The target is a DUF559 domain-containing protein from the TACK group.

Target sequence: MRRKVKRRLRTRARIWRITPKAYTSGEMAVIRELQSRGITFFTQQQVRVGSRRFIIDIFVPPNIAVEIDGPHHMSSLRASRDKVKDELLRSMGVKVLRFQDSVARSKPSEVVDAIVREIEASQSKE

Starting minibinder sequence: MTDEELKEDLREILKKDGGGFPEENLDAFIDAYLSVDFLDHDVPKEKREKGLEALKNVAENAKDPDIRADAREAYEKEKEFWASQ

Modelled complex:
């Protein structure tokens, strides 16, 4: 029995605090585009790097993190924190794609095209 | 970038903001702010309470409206997390 792609929780996760959270309009647009193309993804994916855990907006297996940045939330505090988050993800071999919410909202198909290109690039290196 | 380099960056940003935050408030803010996104909540109850207070203080008093909004979001997330425990 196949599970739906819309939101796929890890089997061992007992509670992911996973009642639907309000997604930004850009996040929602990209999620709908991924669903329409039948691409497997997870939202609000917890990840561990050493003793730290953090949340990825959208994770596309096996190794793509997609972060949708809201333009109204970009403080200098957030910029510094996001830089470290991205470095930690990359140290684990995760490719980080970062898009502004406005771009994701207006051009979700182009965002997902970029995701697909990264999937294909990873496969061709093998 | 090390954890300590990130913390120093955040401290300098808040010092430059002009909101006039005491050093104790900066320390508590930085720890709480980073725990929101890094999920590091293994802290004593007293530190939890100081963290929430520091988040709220920055959310209300920072001069930069982007810093206020970011601190407000962090405050609401931490408050909700602790309420669910």
């Amino acid at each position: 029995m196949r599970r739906k792609v819309k939101r796929r929780l890890r089997t061992r996760a007992r509670i992911w605090r996973i009642t639907p959270k309000a997604y930004t309009s850009g996040e929602m647009a990209v999620i709908r585009e991924l669903q329409s193309r039948g691409i497997t993804f997870f939202t609000q994916q917890q990840v561990r790097v050493g003793s730290r855990r953090f949340i990825i907006d959208i994770f596309v297996p096996p190794n793509i993190a997609v972060e949708i940045d809201g333009p109204h939330h970009m403080s200098s505090l957030r910029a510094s924190r996001d830089k470290v988050k991205d470095e930690l993800l990359r140290s684990m071999g995760v490719k980080v794609l970062r898009f502004q919410d406005s771009v994701a909202r207006s051009k979700p198909s182009e965002v997902v095209d970029a995701i697909v290109r990264e999937i294909e690039a990873s496969q061709s290196k093998e | 970038m090390t954890d300590e380099e990130l913390k120093e960056d955040l401290r300098e940003i808040l010092k430059k903001d002009g909101g006039g935050f005491p050093e104790e408030n900066l320390d508590a803010f930085i720890d709480a702010y980073l725990s929101v996104d890094f999920l590091d909540h293994d802290v004593p109850k007293e530190k939890r309470e100081k963290g929430l207070e520091a988040l709220k203080n920055v959310a209300e008093n920072a001069k930069d409206p982007d810093i206020r909004a970011d601190a407000r979001e962090a405050y609401e997330k931490e408050k909700e997390f602790w309420a669910s425990q």

All structures and binding outcomes here are computer predictions, and none has been measured.

## Round 1: L6E and L39P

Binder Leu6, in helix 1, rests against target Ser80 and Val84, while loop residue Leu39 grazes target Arg53. What do L6E and L39P do?

Result: Predicted binding is improved, and this design becomes the parent. Glu6 keeps the Val84 contact and forms a salt bridge with target Arg52, while Pro39 makes no lasting contact. An acid may suit this basic surface, though the binder also shifts and neither mutation is tested alone.

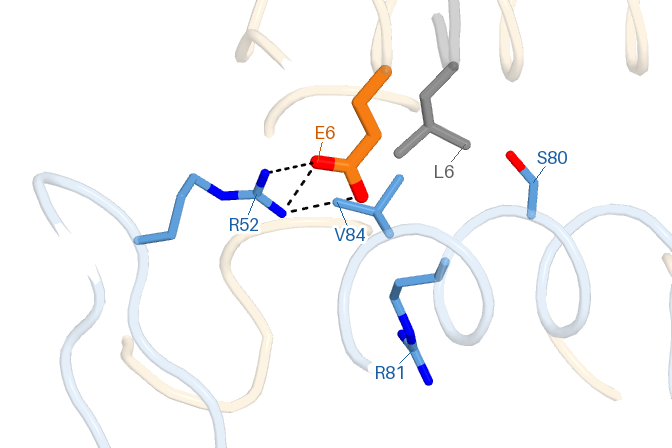
L6E is shown with the old side chain in gray, the new one in orange, and target Arg52, Ser80, Arg81 and Val84 in blue. Throughout, dashed lines are the polar contacts of just the one model drawn; only those that persist from model to model count as bonds in the text.

## Round 2: F38L and D66E

The binder's loop residue Phe38 lies against target Gln46, Arg53, Phe54 and Ile55. Its Asp66, in helix 4, hydrogen-bonds to target His73 and touches Ser75. How do F38L and D66E fare?

Result: Predicted binding is essentially unchanged, so the parent stays. The binder docks differently, with the Leu38 backbone hydrogen-bonding to target Arg48 and Arg53, which may offset the lost aromatic packing.

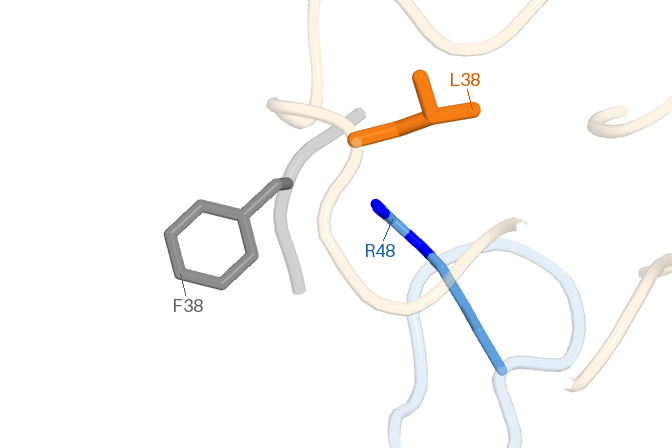
F38L appears near target Arg48, with the old binder overlaid on the new pose.

## Round 3: M1L and E73R

Binder Met1 touches target Val84, and Glu73 in helix 4 forms a salt bridge with target Arg78. What follows from M1L and E73R?

Result: The parent is retained, as predicted binding is about the same. Leu1 still meets Val84, and Arg73 lies against target His72. The salt bridge seems dispensable in this parent.

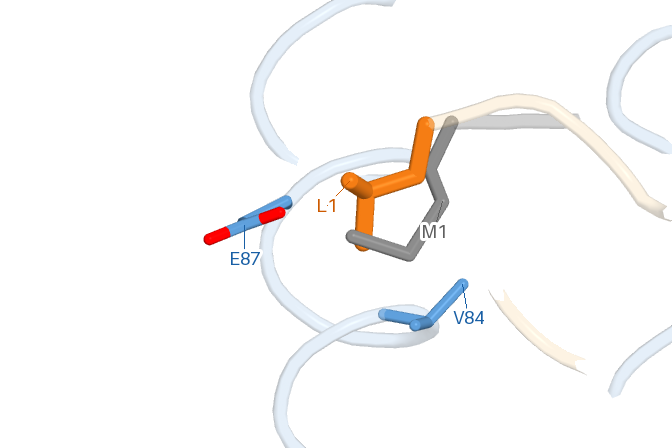
M1L is shown beside target Val84 and Glu87.

## Round 4: D9L and D66N

Binder Asp9, in helix 1, only brushes target Ser80, while binder Asp66 contacts target His73 and Ser75. What happens when D9L and D66N remove both charges?

Result: Predicted binding holds steady, and neither mutation is kept. Binder Leu9 remains peripheral and Asn66 meets target Met74 and Ser75, suggesting that neither charge is essential.

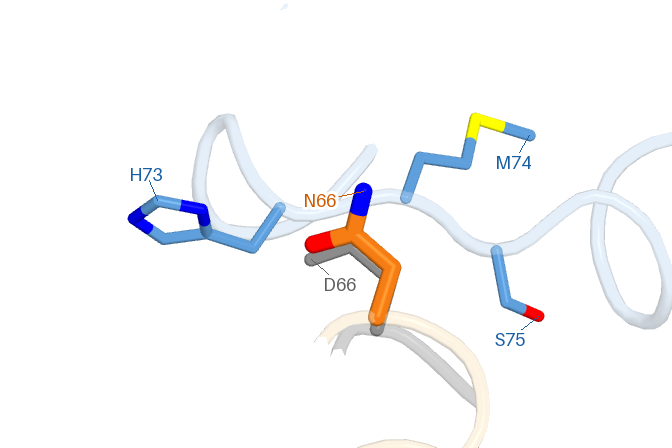
D66N is shown with target His73, Met74 and Ser75.

## Round 5: I13N and D66Q

Ile13 in binder helix 1 sits against target Ser76 and Leu77, and binder Asp66 hydrogen-bonds to target His73. What is the effect of I13N with D66Q?

Result: Predicted binding is greatly reduced, and the binder cannot be placed reliably. Polar asparagine probably suits Leu77 poorly, although D66Q may contribute.

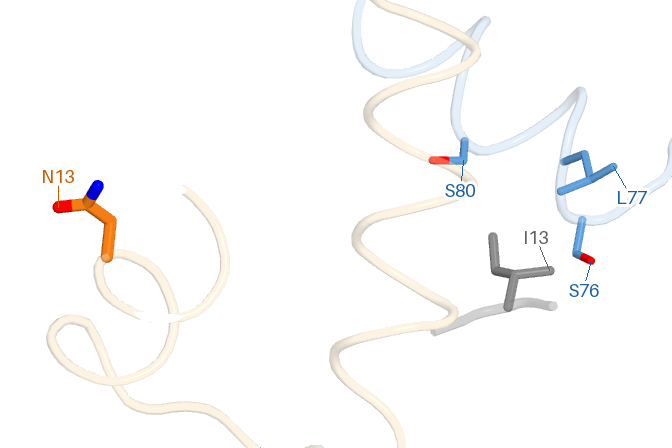
I13N, overlaid on the parent's pose, appears by target Ser76, Leu77 and Ser80.

## Round 6: F38Q and D66G

Binder Phe38 covers the target strand from Arg53 to Ile55, and binder Asp66 meets target His73 and Ser75. How does the design respond to F38Q and D66G?

Result: Predicted binding is reduced. The binder shifts, Gln38 touches only Arg53, and Gly66 scarcely reaches Ser75. Lost packing at either site could be responsible.

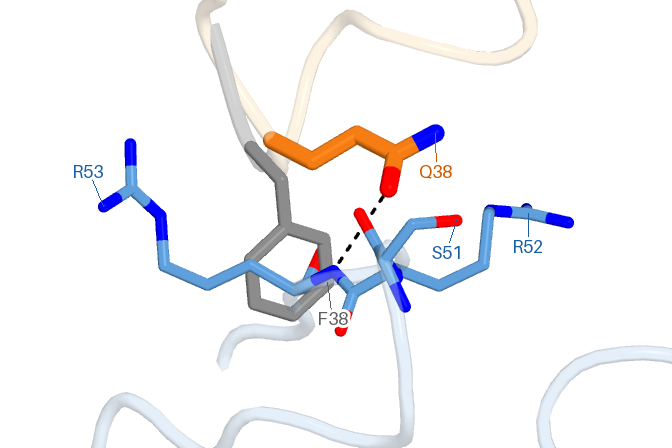
F38Q is shown with target Ser51, Arg52 and Arg53, the old binder overlaid on the new pose.

## Round 7: D3N and I13L

Near the binder's N-terminus, Asp3 forms a salt bridge with target Arg52, and Ile13 contacts target Ser76 and Leu77. Where do D3N and I13L lead?

Result: This pair improves predicted binding and is carried forward. Leu13 keeps the same partners, while Asn3 gives up the salt bridge. The binder shifts, and its Glu6 switches from target Arg52 to Lys83. Either mutation might encourage this repositioning.

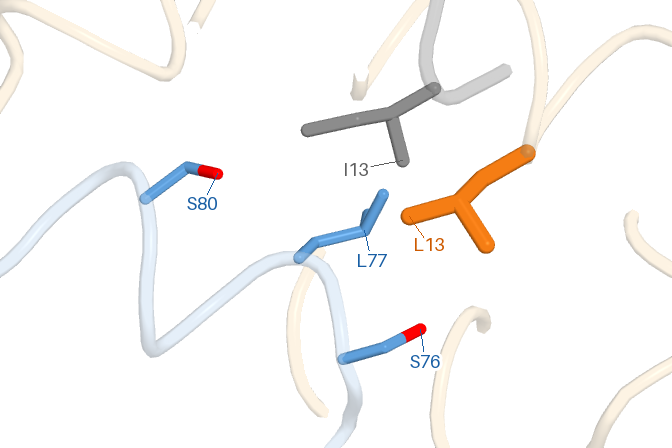
I13L is shown against target Ser76, Leu77 and Ser80.

## Round 8: L13F and D42E

Binder Leu13 rests on target Ser76 and Leu77, and loop residue Asp42 touches target Ser51. What comes of L13F and D42E?

Result: Predicted binding is reduced. The binder docks differently, with Phe13 on target Trp16 and Glu42 lacking a stable partner. The ring may be too bulky for the original site.

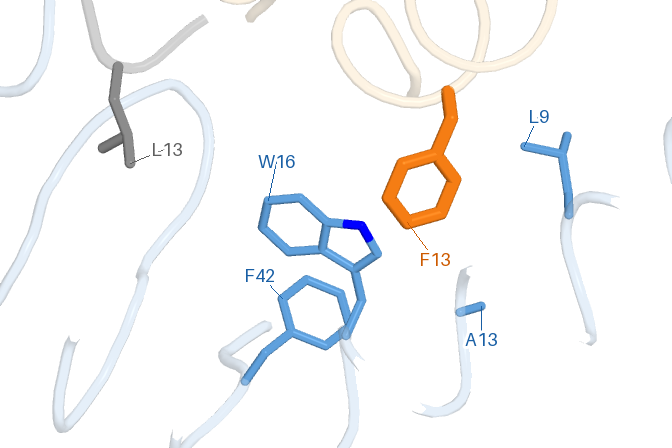
L13F appears among target Leu9, Ala13, Trp16 and Phe42, with the old binder overlaid on the new pose.

## Round 9: L34F and D66F

Leu34 in binder helix 2 lies against target Ser80 and Arg81, while binder Asp66 contacts target His73 and Ser75. How do L34F and D66F compare with the parent?

Result: Predicted binding is sharply reduced, and no dependable arrangement emerges. One or both rings may crowd the interface.

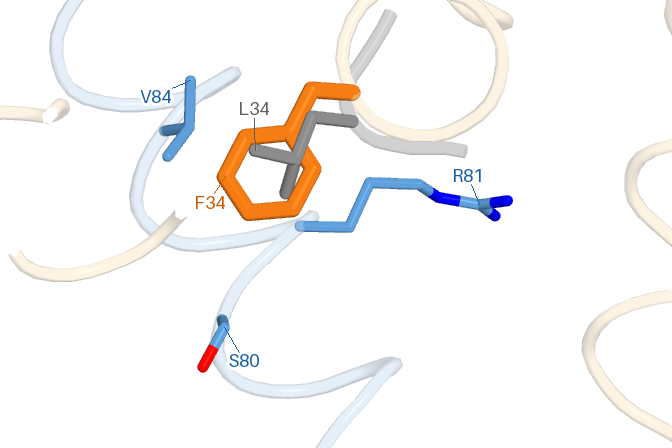
L34F is shown near target Ser80, Arg81 and Val84.

## Round 10: L55M and N57D

Leu55 and Asn57, in binder helix 3, have no consistent contact with the target. What do L55M and N57D bring?

Result: Predicted binding is improved, making this the new parent. Neither new residue engages the target. Elsewhere, binder Phe81 now meets target Arg53, but the contacts do not clearly explain the gain.

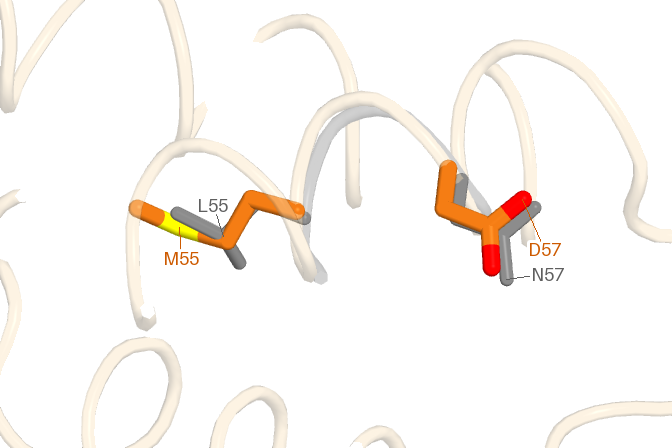
L55M and N57D are shown, with no target residue near enough to draw.

## Round 11: E6D and K77E

Binder Glu6 hydrogen-bonds to target Ser80, pairs with Lys83 and touches Val84. Lys77 in binder helix 4 rests on target Ile55, near the like charges of Arg81 and Lys85. What do E6D and K77E do?

Result: Predicted binding is greatly reduced, although Glu77 forms a salt bridge with Arg81. Binder Glu73 loses its own bridge to that arginine, and position 77 leaves Ile55. The shorter Asp6 keeps Lys83 but loses Ser80 and Val84 and sits near target Glu87. These costs may outweigh the new pairing.

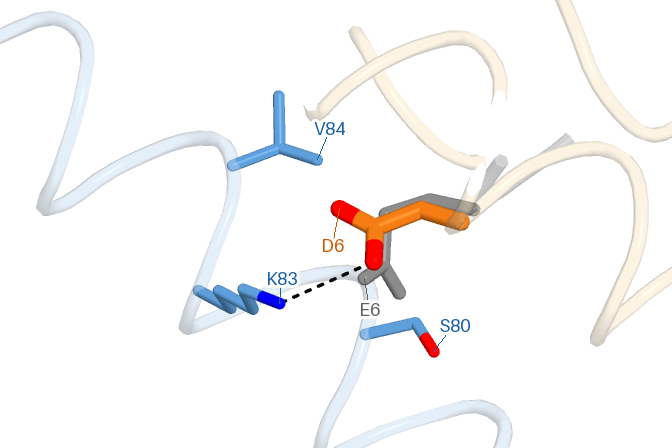
E6D is shown with target Ser80, Lys83 and Val84.

## Round 12: L13P and F29Y

Binder Leu13 and Phe29, from helices 1 and 2, both press on target Leu77. How do L13P and F29Y turn out?

Result: There is a large reduction in predicted binding, with no trustworthy placement. Proline probably disrupts helix 1, and the tyrosine hydroxyl may also be unwelcome.

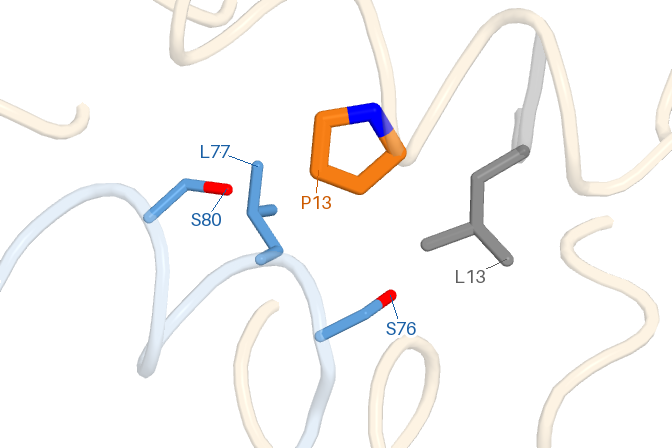
L13P appears beside target Ser76, Leu77 and Ser80.

## Round 13: D37P and D40P

In the binder's loop, Asp37 forms a salt bridge with target Arg81 and a backbone hydrogen bond with Ile55. Binder Asp40 hydrogen-bonds to target Ser51 and touches Arg52. What follows from D37P and D40P?

Result: Predicted binding is strongly reduced, and the docking becomes uncertain. Proline lacks both a carboxylate and a backbone NH, so the loop probably loses bonds that align it with the target strand.

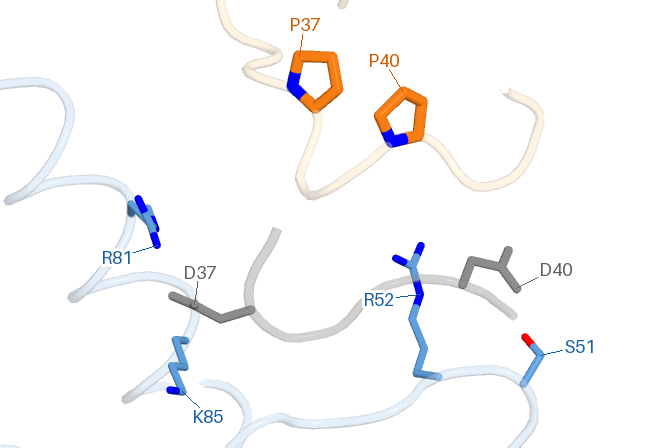
D37P and D40P, overlaid on the parent's pose, appear with target Ser51, Arg52, Arg81 and Lys85.

## Round 14: L10M and D40Q

Leu10 in binder helix 1 contacts target Leu77, while binder Asp40 meets target Ser51 and Arg52. What happens with L10M and D40Q?

Result: The pair reduces predicted binding. Met10 keeps Leu77 and adds target Ser80, but Gln40 disengages, and binder Phe38 loses target Arg52 and Val84. A loosened loop is a plausible cause.

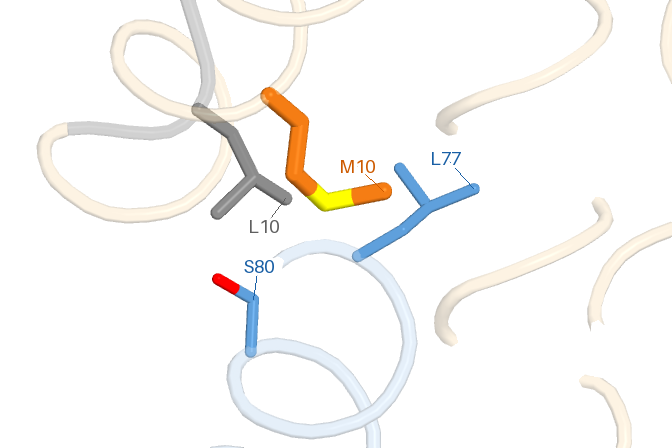
L10M is shown with target Leu77 and Ser80.

## Round 15: L10I and F29M

Binder Leu10 and Phe29 both lie against target Leu77. How does the design fare with L10I and F29M?

Result: Predicted binding is greatly reduced, leaving no reliable model of the complex. Both replacements are hydrophobic, so side-chain shape probably matters here too.

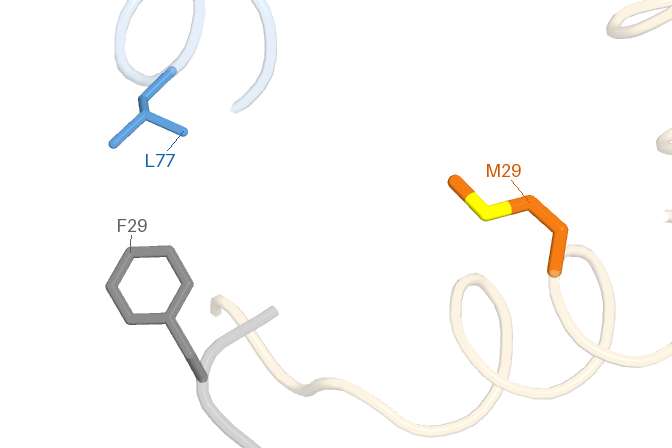
F29M, overlaid on the parent's pose, appears beside target Leu77.

## Round 16: E6L and D70E

Binder Glu6 contacts target Ser80, Lys83 and Val84, and Asp70 in helix 4 hydrogen-bonds to target Ser75. What is the effect of E6L and D70E?

Result: Predicted binding is roughly unchanged, and the parent stays. Leu6 lies against Ser80 and Lys83, while Glu70 forms salt bridges with target Arg78 and Arg81. These may balance the polar contacts given up.

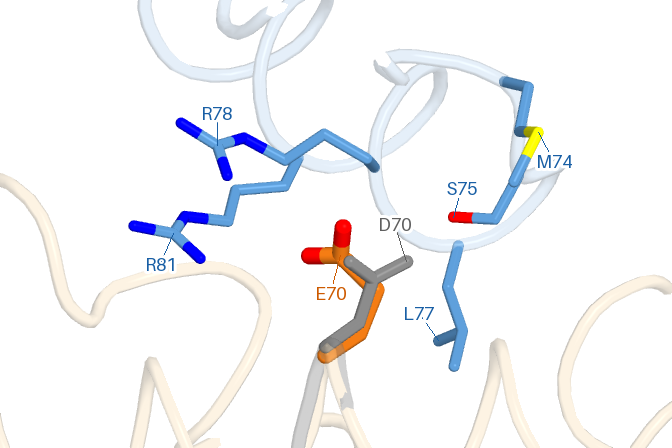
D70E is shown among target Met74, Ser75, Leu77, Arg78 and Arg81.

## Round 17: F29Y and I67V

Binder Phe29 and Ile67 meet target Leu77 from helices 2 and 4. What comes of F29Y and I67V?

Result: Predicted binding is much reduced. Tyr29 still touches Leu77, but binder Val67 and Leu13 do not. The added hydroxyl, the shorter valine or both may disturb this hydrophobic cluster.

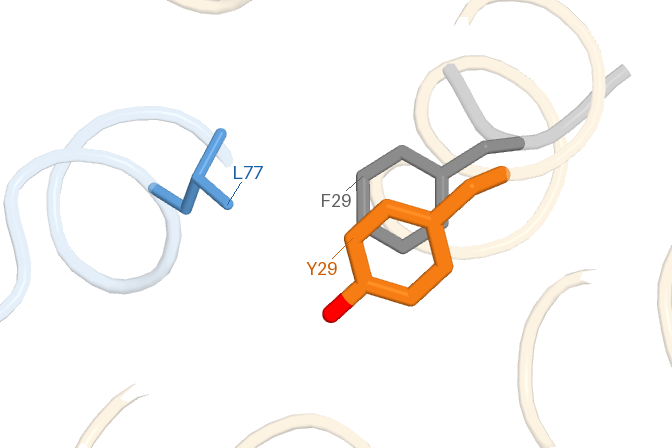
F29Y is shown next to target Leu77.

## What the predictions favor

The best design comes from round 10 and carries D3N, L6E, I13L, L39P, L55M and N57D. Its predicted binding is greatly improved over the start, and its interface is modelled with confidence.

Final sequence: MTNEEEKEDLRELLKKDGGGFPEENLDAFIDAYLSVDFPDHDVPKEKREKGLEAMKDVAENAKDPDIRADAREAYEKEKEFWASQ

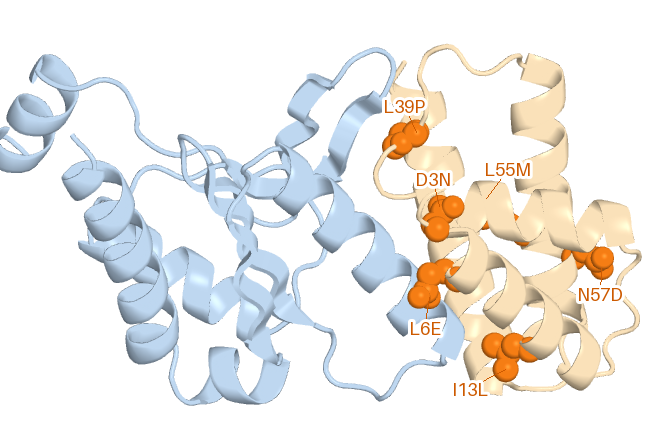
The final complex shows the target in pale blue and the binder in pale orange, with side chains that differ from the start as orange spheres.

The predictions favor a fitted hydrophobic pocket around target Leu77, built from binder Leu10, Leu13, Phe29, Tyr33 and Ile67. Position 13 accepts leucine or isoleucine. Every other change tried in this pocket accompanies reduced predicted binding, though always as part of a pair.

They also favor a binder loop, Asp37 to His41, whose backbone hydrogen-bonds along target Ser51 to Ile55. Here the best design uses aromatic Phe38 to reach target Phe54, Val84 and Leu88, and short, polar Asp40 to meet target Ser51. Proline is accommodated at binder position 39, but is best avoided at 37 and 40 together.

Around these anchors, acidic binder Glu6, Asp37 and Glu73 complement the target's Lys83, Arg81 and Arg78, and binder Asp70 hydrogen-bonds to target Ser75. Several of these polar contacts appear replaceable, and a new salt bridge does not ensure better predicted binding. Above all, the predictions favor preserving the loop's backbone pairing and keeping added polarity, bulk and helix breakers out of the pocket for Leu77.